Edits to a minibinder against an archaeal RNA-binding S4 domain-containing protein

The target is an RNA-binding S4 domain-containing protein from Archaea.

Target sequence: MIRKKNKYSRPRKAFELFRIKEENALVEKYGLKNKKEIWKTLAKVNYFRGRAKALAKLPLEEQEVLFNKLRALGLKTNTTADVLGLKVENLLERRLPTIVAKKKIANTVRHARQLIVHKKILVNGKVVNSPSYLVHLAEEDNISIKKKNKSPKPKTETPVGESDASESENKEIEQ

Starting binder: HNEFGNLSPEEQEQEERDYRMFMMLDALLLKYIKTPDQVDEFFQILDDDVPTDELLRRMENLLMRAMAAAQ

All the structures and outcomes below are computed predictions of the binding interface, with nothing measured in the lab.

1. Glu15Lys and Glu16Asp change the binder's first helix. Glu15 forms a salt bridge with target Lys35 and rests on target Trp39, while Glu16 pairs with target Arg12 and Arg19. This mutant should bind less avidly than the parent sequence, so both edits are dropped. The binder shifts and the salt bridges at both positions disappear. Lys15 now puts a positive charge beside target Arg19 and Lys35, and the shorter Asp16 probably cannot reach the arginines.

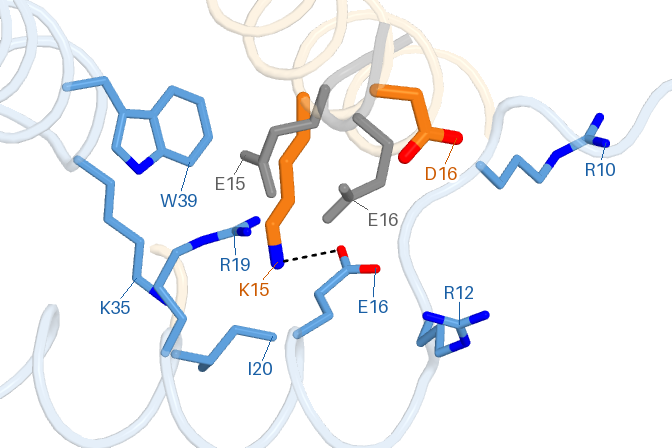
Glu15Lys and Glu16Asp near target Arg12, Arg19, Lys35 and Trp39, with old side chains gray, new ones orange and target residues blue. Throughout, dashed lines are the polar contacts of just the one model drawn; some don't hold up in repeat predictions, and the text doesn't count them.

2. Glu3Leu alters a binder loop residue with no stable contact, and Phe22Val replaces a ring lying against target Lys36, Trp39 and Lys40. Following these edits, the binder is predicted to bind less tightly, and the parent sequence stays. The binder moves, Leu3 finds no partner, and Val22 reaches only target Trp39. Valine is probably too small to cover the lysines' hydrocarbon stems, though neither edit is tested alone.

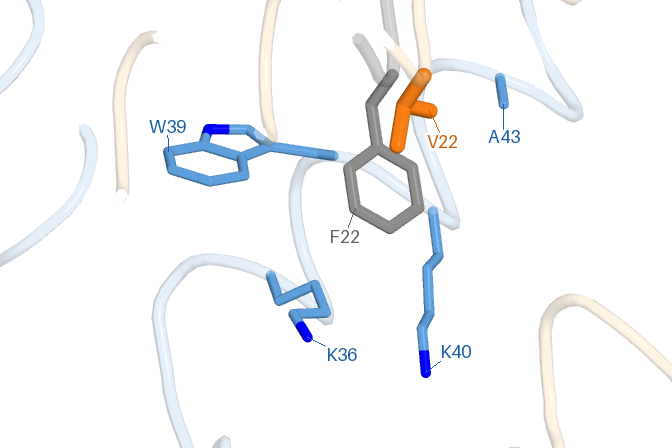
Phe22Val with target Lys36, Trp39, Lys40 and Ala43.

3. Tyr19Phe removes a hydroxyl from the binder ring that sits on target Arg19 and Trp39, and Phe22Tyr adds one to the ring against target Lys36, Trp39 and Lys40. Where these edits are made, predicted affinity is about preserved, and neither is adopted. Phe19 keeps the same partners, and Tyr22 keeps target Trp39 and Lys40. The rings seem to matter more here than the hydroxyls.

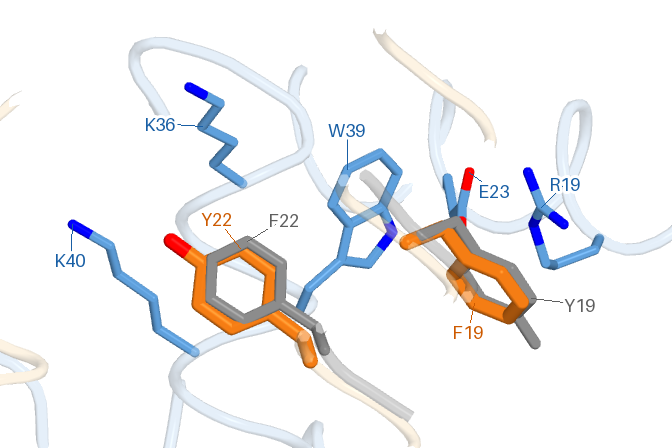
Tyr19Phe and Phe22Tyr with target Arg19, Glu23, Lys36, Trp39 and Lys40.

4. Tyr19Arg replaces the binder ring on target Arg19 and Trp39, again alongside Phe22Tyr next to target Lys36, Trp39 and Lys40. Of the parent sequence and this mutant, the better predicted binder is the mutant, which becomes the new parent sequence. Binder Arg19 keeps the old packing and adds a salt bridge to target Glu23, apparently outweighing the like charge of target Arg19 nearby. Only position 19 differs from mutant 3, so the arginine is the likely source of the gain.

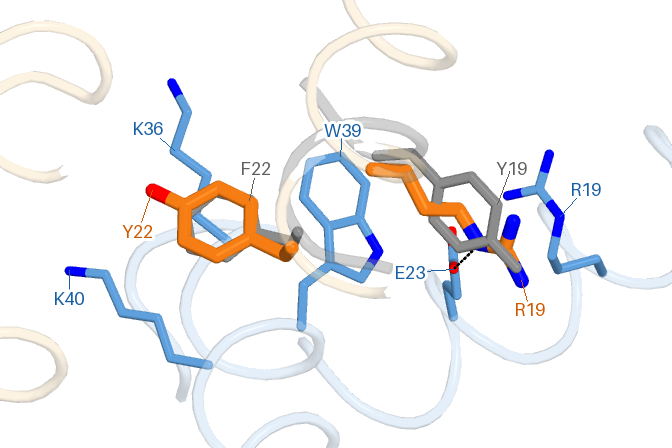
Tyr19Arg and Phe22Tyr with target Arg19, Glu23, Lys36, Trp39 and Lys40.

5. Glu10Val changes a binder residue that only grazes target Lys7, and Glu15Met replaces the one contacting target Lys35 and Trp39. This mutant should bind about as well as the parent sequence, which is retained. Val10 has no lasting contact, and Met15 keeps target Trp39 but gives up the salt bridge. Binder Asp40 gains one with target Lys69, so the loss may be offset, or the original bridge may contribute little.

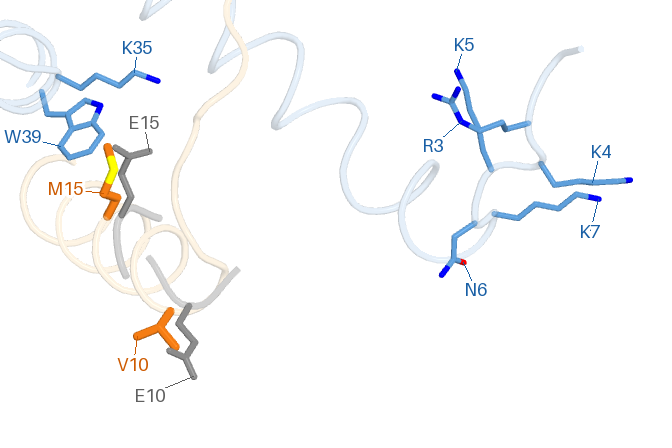
Glu10Val and Glu15Met with target Lys7, Lys35 and Trp39.

6. Asp40Glu and Phe42Ile fall in the binder's second helix, where Asp40 brushes target Lys69 and Phe42 lies against target Tyr47. Following these edits, the binder is expected to bind far less tightly, and both are discarded. Neither new side chain holds a contact, and binder Leu46 comes away from target Lys40 and Ala43. Losing the ring at 42 plausibly unsettles this helix, although Glu40 may share the blame.

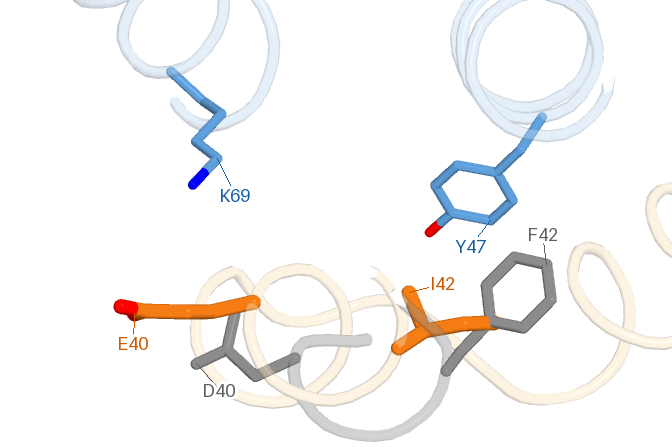
Asp40Glu and Phe42Ile with target Tyr47 and Lys69.

7. Glu16Tyr replaces a binder acid that pairs with target Arg19 and sits near target Glu16, while Phe42Leu replaces the ring on target Tyr47. Where both are made, predicted affinity falls steeply, so the parent sequence stands. Tyr16 only skims target Glu16, Leu42 hardly reaches target Tyr47, and binder Leu46 again loses target Lys40. The missing salt bridge could contribute, but the resemblance to mutant 6 suggests that an aliphatic side chain is a poor substitute at 42.

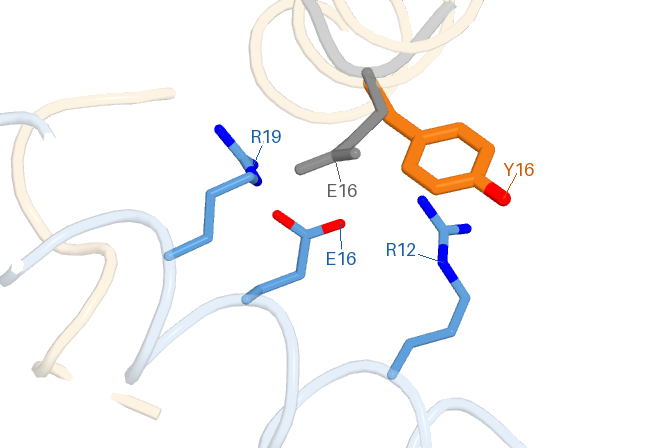
Glu16Tyr with target Arg12, Glu16 and Arg19.

8. Arg19Trp replaces the binder residue contacting target Arg19, Glu23 and Trp39, and Phe42Trp enlarges the ring on target Tyr47. Between the two sequences, the parent sequence is predicted to be the better binder, and it stays. Both tryptophans keep the packing partners at their positions, but the salt bridge to target Glu23 goes and binder Tyr22 leaves target Lys40. Bulk at 19 probably cannot make up for the missing charge pair.

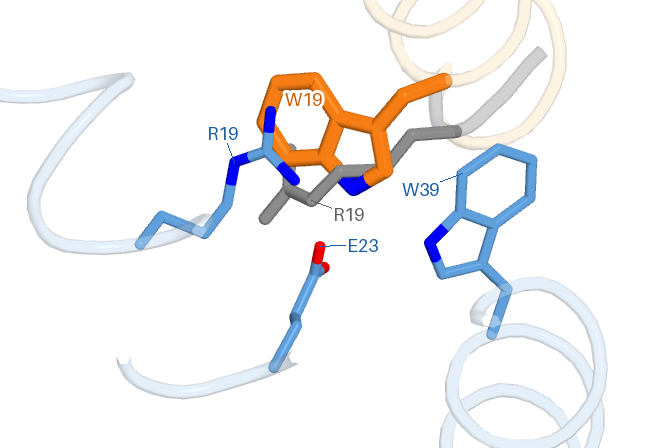
Arg19Trp with target Arg19, Glu23 and Trp39.

9. Asp26Met and Leu30Tyr lie farther along the binder's first helix. Asp26 touches target Asn46, and Leu30 fits against target Tyr47, Gly50 and Arg51. This mutant should bind much less avidly than the parent sequence and is set aside. Met26 meets target Ala43, while Tyr30 hydrogen bonds to that residue's backbone and touches target Asn46 and Tyr47. However, the binder shifts, losing contacts with target Lys40 and Ser132. The larger side chains may be pushing the helix out of place.

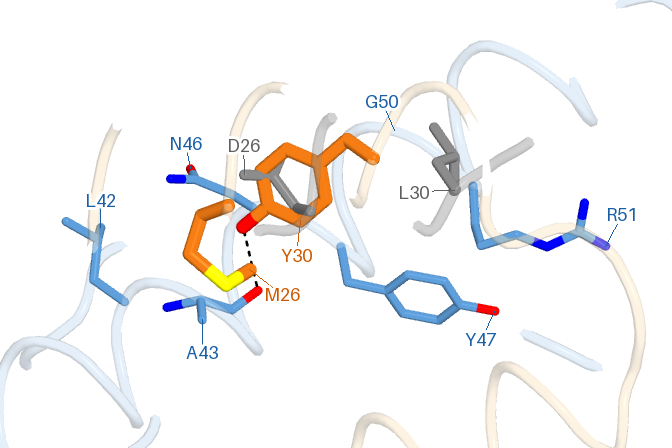
Asp26Met and Leu30Tyr with target Ala43, Asn46, Tyr47, Gly50 and Arg51.

10. Glu13Val changes a binder residue in glancing contact with target Tyr8, and Glu15Trp replaces the partner of target Lys35 and Trp39. Following these edits, binding is predicted to be less tight, and neither is kept. Val13 makes no stable contact, while Trp15 spreads over target Asn34, Lys36 and Trp39. Since mutant 5 tolerates losing the same salt bridge, the cost may come from tryptophan's bulk or from valine's poor fit to a helix.

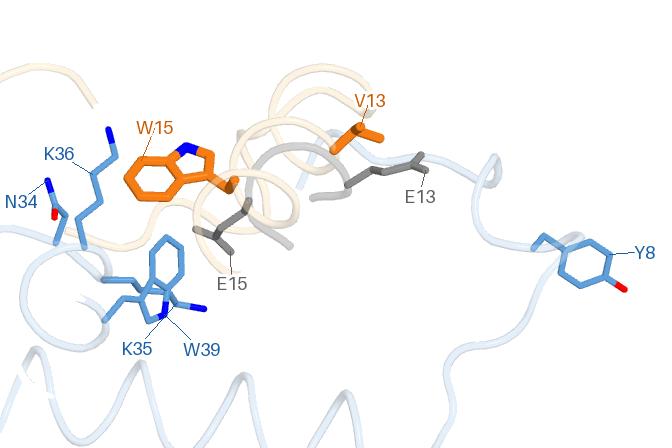
Glu13Val and Glu15Trp with target Tyr8, Asn34, Lys35, Lys36 and Trp39.

11. Glu10Tyr alters the binder residue that grazes target Lys7, and Arg19Leu removes the side chain reaching target Arg19, Glu23 and Trp39. Where these edits are made, computed affinity drops sharply, and the parent sequence is unchanged. Neither new residue holds on to the target. The binder shifts, and its Glu15 and Glu16 lose their salt bridges too. Leucine has neither a charge nor a flat face, so it probably fails to anchor this stretch of helix.

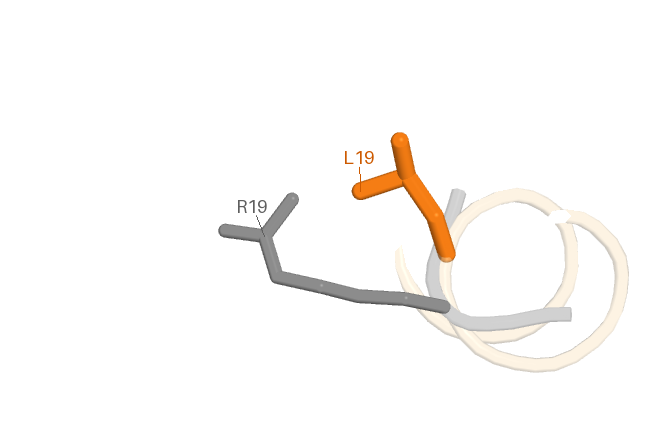
Arg19Leu, with the old binder laid onto the new pose and no target residue near enough to draw.

12. Arg19Ser shortens the binder side chain contacting target Arg19, Glu23 and Trp39, and Phe42Trp again enlarges the ring on target Tyr47. Of the two sequences, the parent sequence is by far the better predicted binder and remains in place. Trp42 keeps its contact, but Ser19 scarcely reaches target Trp39, the binder moves, and its Glu15 and Glu16 lose their salt bridges. Mutant 8 differs only in having tryptophan at 19 and suffers less, which suggests that packing there matters as well as charge.

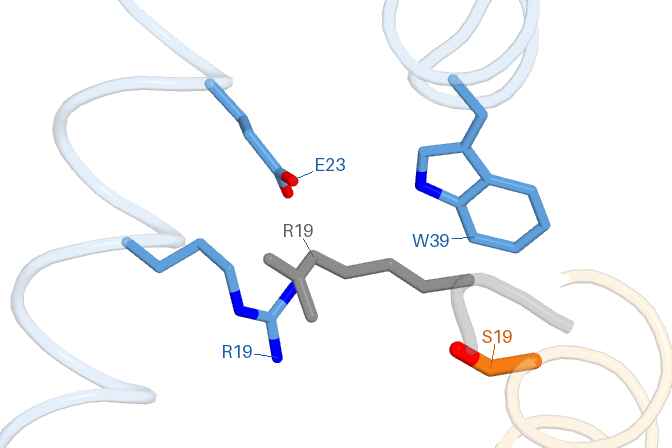
Arg19Ser with target Arg19, Glu23 and Trp39.

13. Phe4Pro changes a binder loop residue resting on target Asn24, and Leu55Tyr changes a third-helix residue just within reach of target Lys40. This mutant should bind more avidly than the parent sequence and takes its place. Pro4 has no stable contact, while Tyr55 lies against target Lys40. The binder resettles, bringing its Asp18 onto target Trp39, moving its Asp26 from target Asn46 to Ala43, and lifting its Leu30 off target Gly50 and Arg51. A ring along the lysine is an appealing explanation, but the proline's share cannot be separated out.

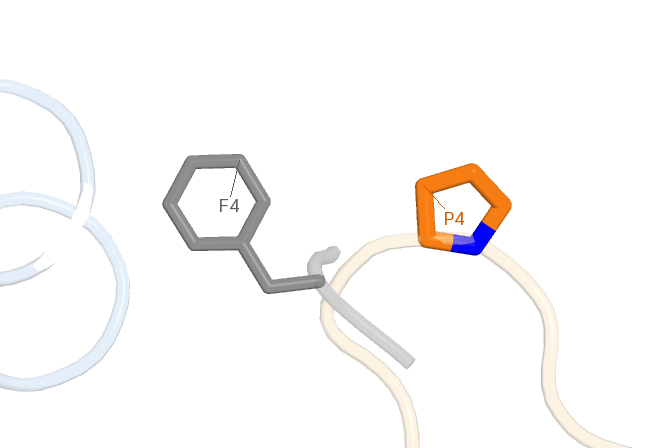
Phe4Pro, with the old binder laid onto the new pose and no target residue near enough to draw.

14. Asp18Ser edits a binder residue touching target Trp39, and Phe43Ile replaces a ring set against target Lys44, Tyr47 and Phe48. Following these edits, the binder is predicted to bind far less tightly, so both are dropped. Ser18 still touches target Trp39, but Ile43 retains only target Lys44. The lost contact with the target's aromatic pair is the likelier cause.

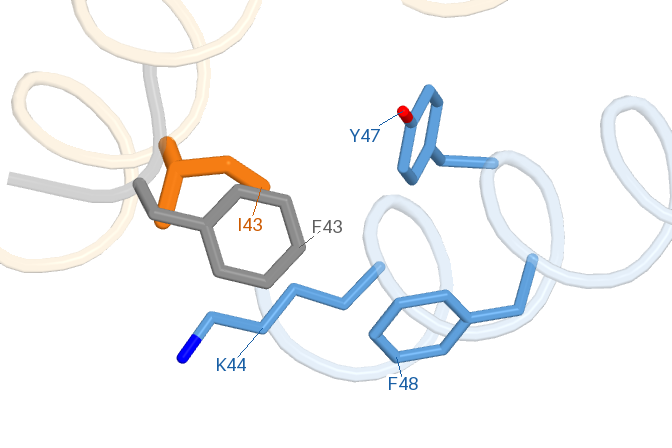
Phe43Ile with target Lys44, Tyr47 and Phe48.

15. Tyr22Phe trims the binder ring on target Lys36, Trp39 and Lys40, and Asp26Leu replaces the acid beside target Ala43. Where both are made, predicted affinity slips, and the parent sequence is kept. Leu26 still touches target Ala43, but the binder shifts and Phe22 trades the lysines for that same alanine. Phenylalanine and tyrosine look interchangeable at 22 in mutant 3, so suspicion falls on the leucine.

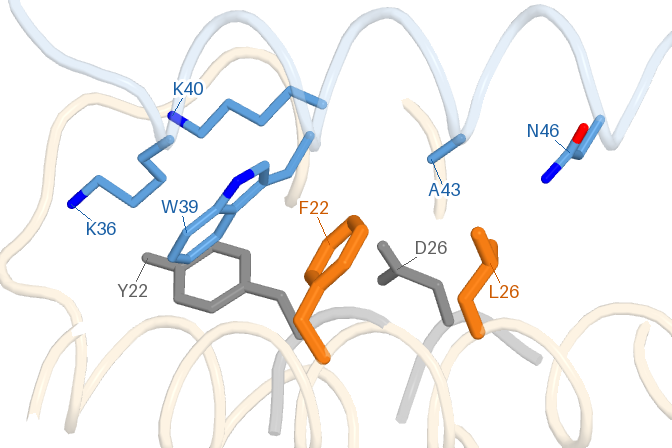
Tyr22Phe and Asp26Leu with target Lys36, Trp39, Lys40, Ala43 and Asn46.

16. Tyr22Phe, at the ring on target Lys36, Trp39 and Lys40, is now paired with Leu63Ala, at a binder position with no stable target contact. Of the parent sequence and this mutant, neither is clearly the better predicted binder, so the edits are not adopted. Phe22 keeps all of tyrosine's partners, and Ala63 stays off the interface. The hydroxyl appears dispensable, which further implicates Asp26Leu in mutant 15.

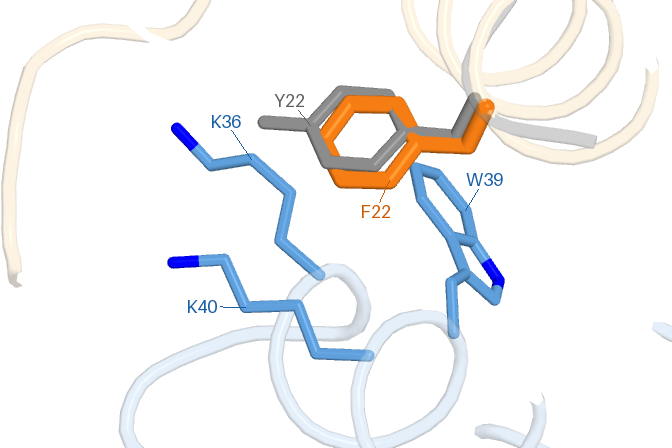
Tyr22Phe with target Lys36, Trp39 and Lys40.

The best design overall is mutant 13, carrying Phe4Pro, Tyr19Arg, Phe22Tyr and Leu55Tyr. It is predicted to bind far better than the starting binder, and its interface is modelled with confidence.

Final binder: HNEPGNLSPEEQEQEERDRRMYMMLDALLLKYIKTPDQVDEFFQILDDDVPTDEYLRRMENLLMRAMAAAQ

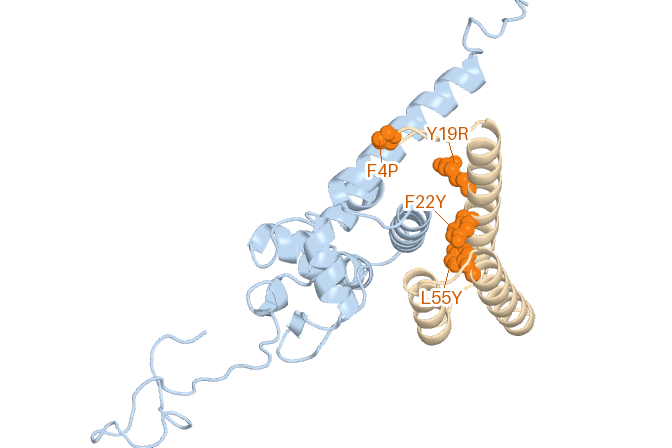
The whole final complex, with the target pale blue, the binder pale orange and the side chains that differ from the start as orange spheres.

The predictions favor a binder that covers the target helix running from Lys35 to Phe48, with rings on its aromatic residues and lysine stems. That means phenylalanine or tyrosine at binder 22 for target Lys36, Trp39 and Lys40, and phenylalanine at binder 43 for target Lys44, Tyr47 and Phe48. Tyrosine at binder 55 probably helps at target Lys40. Phenylalanine also looks worth keeping at binder 42, although it makes no stable target contact in the final model. At binder 19, arginine does best, packing on target Trp39 while pairing with target Glu23.

Around this core, the favored design sets acids against the target's positive charges: binder Glu15 with target Lys35, Glu16 with target Arg19, Asp47 with target Lys44, and Asp49 with target Lys33. Of these, Glu15 seems replaceable by methionine, and the last two are untested.

The predictions argue against aliphatic replacements for the binder's rings at 22, 42 and 43, leucine or serine at 19, lysine or tryptophan at 15, and larger hydrophobic residues at 26 and 30. Because every edit comes in a pair, most of these preferences for single positions remain inferences.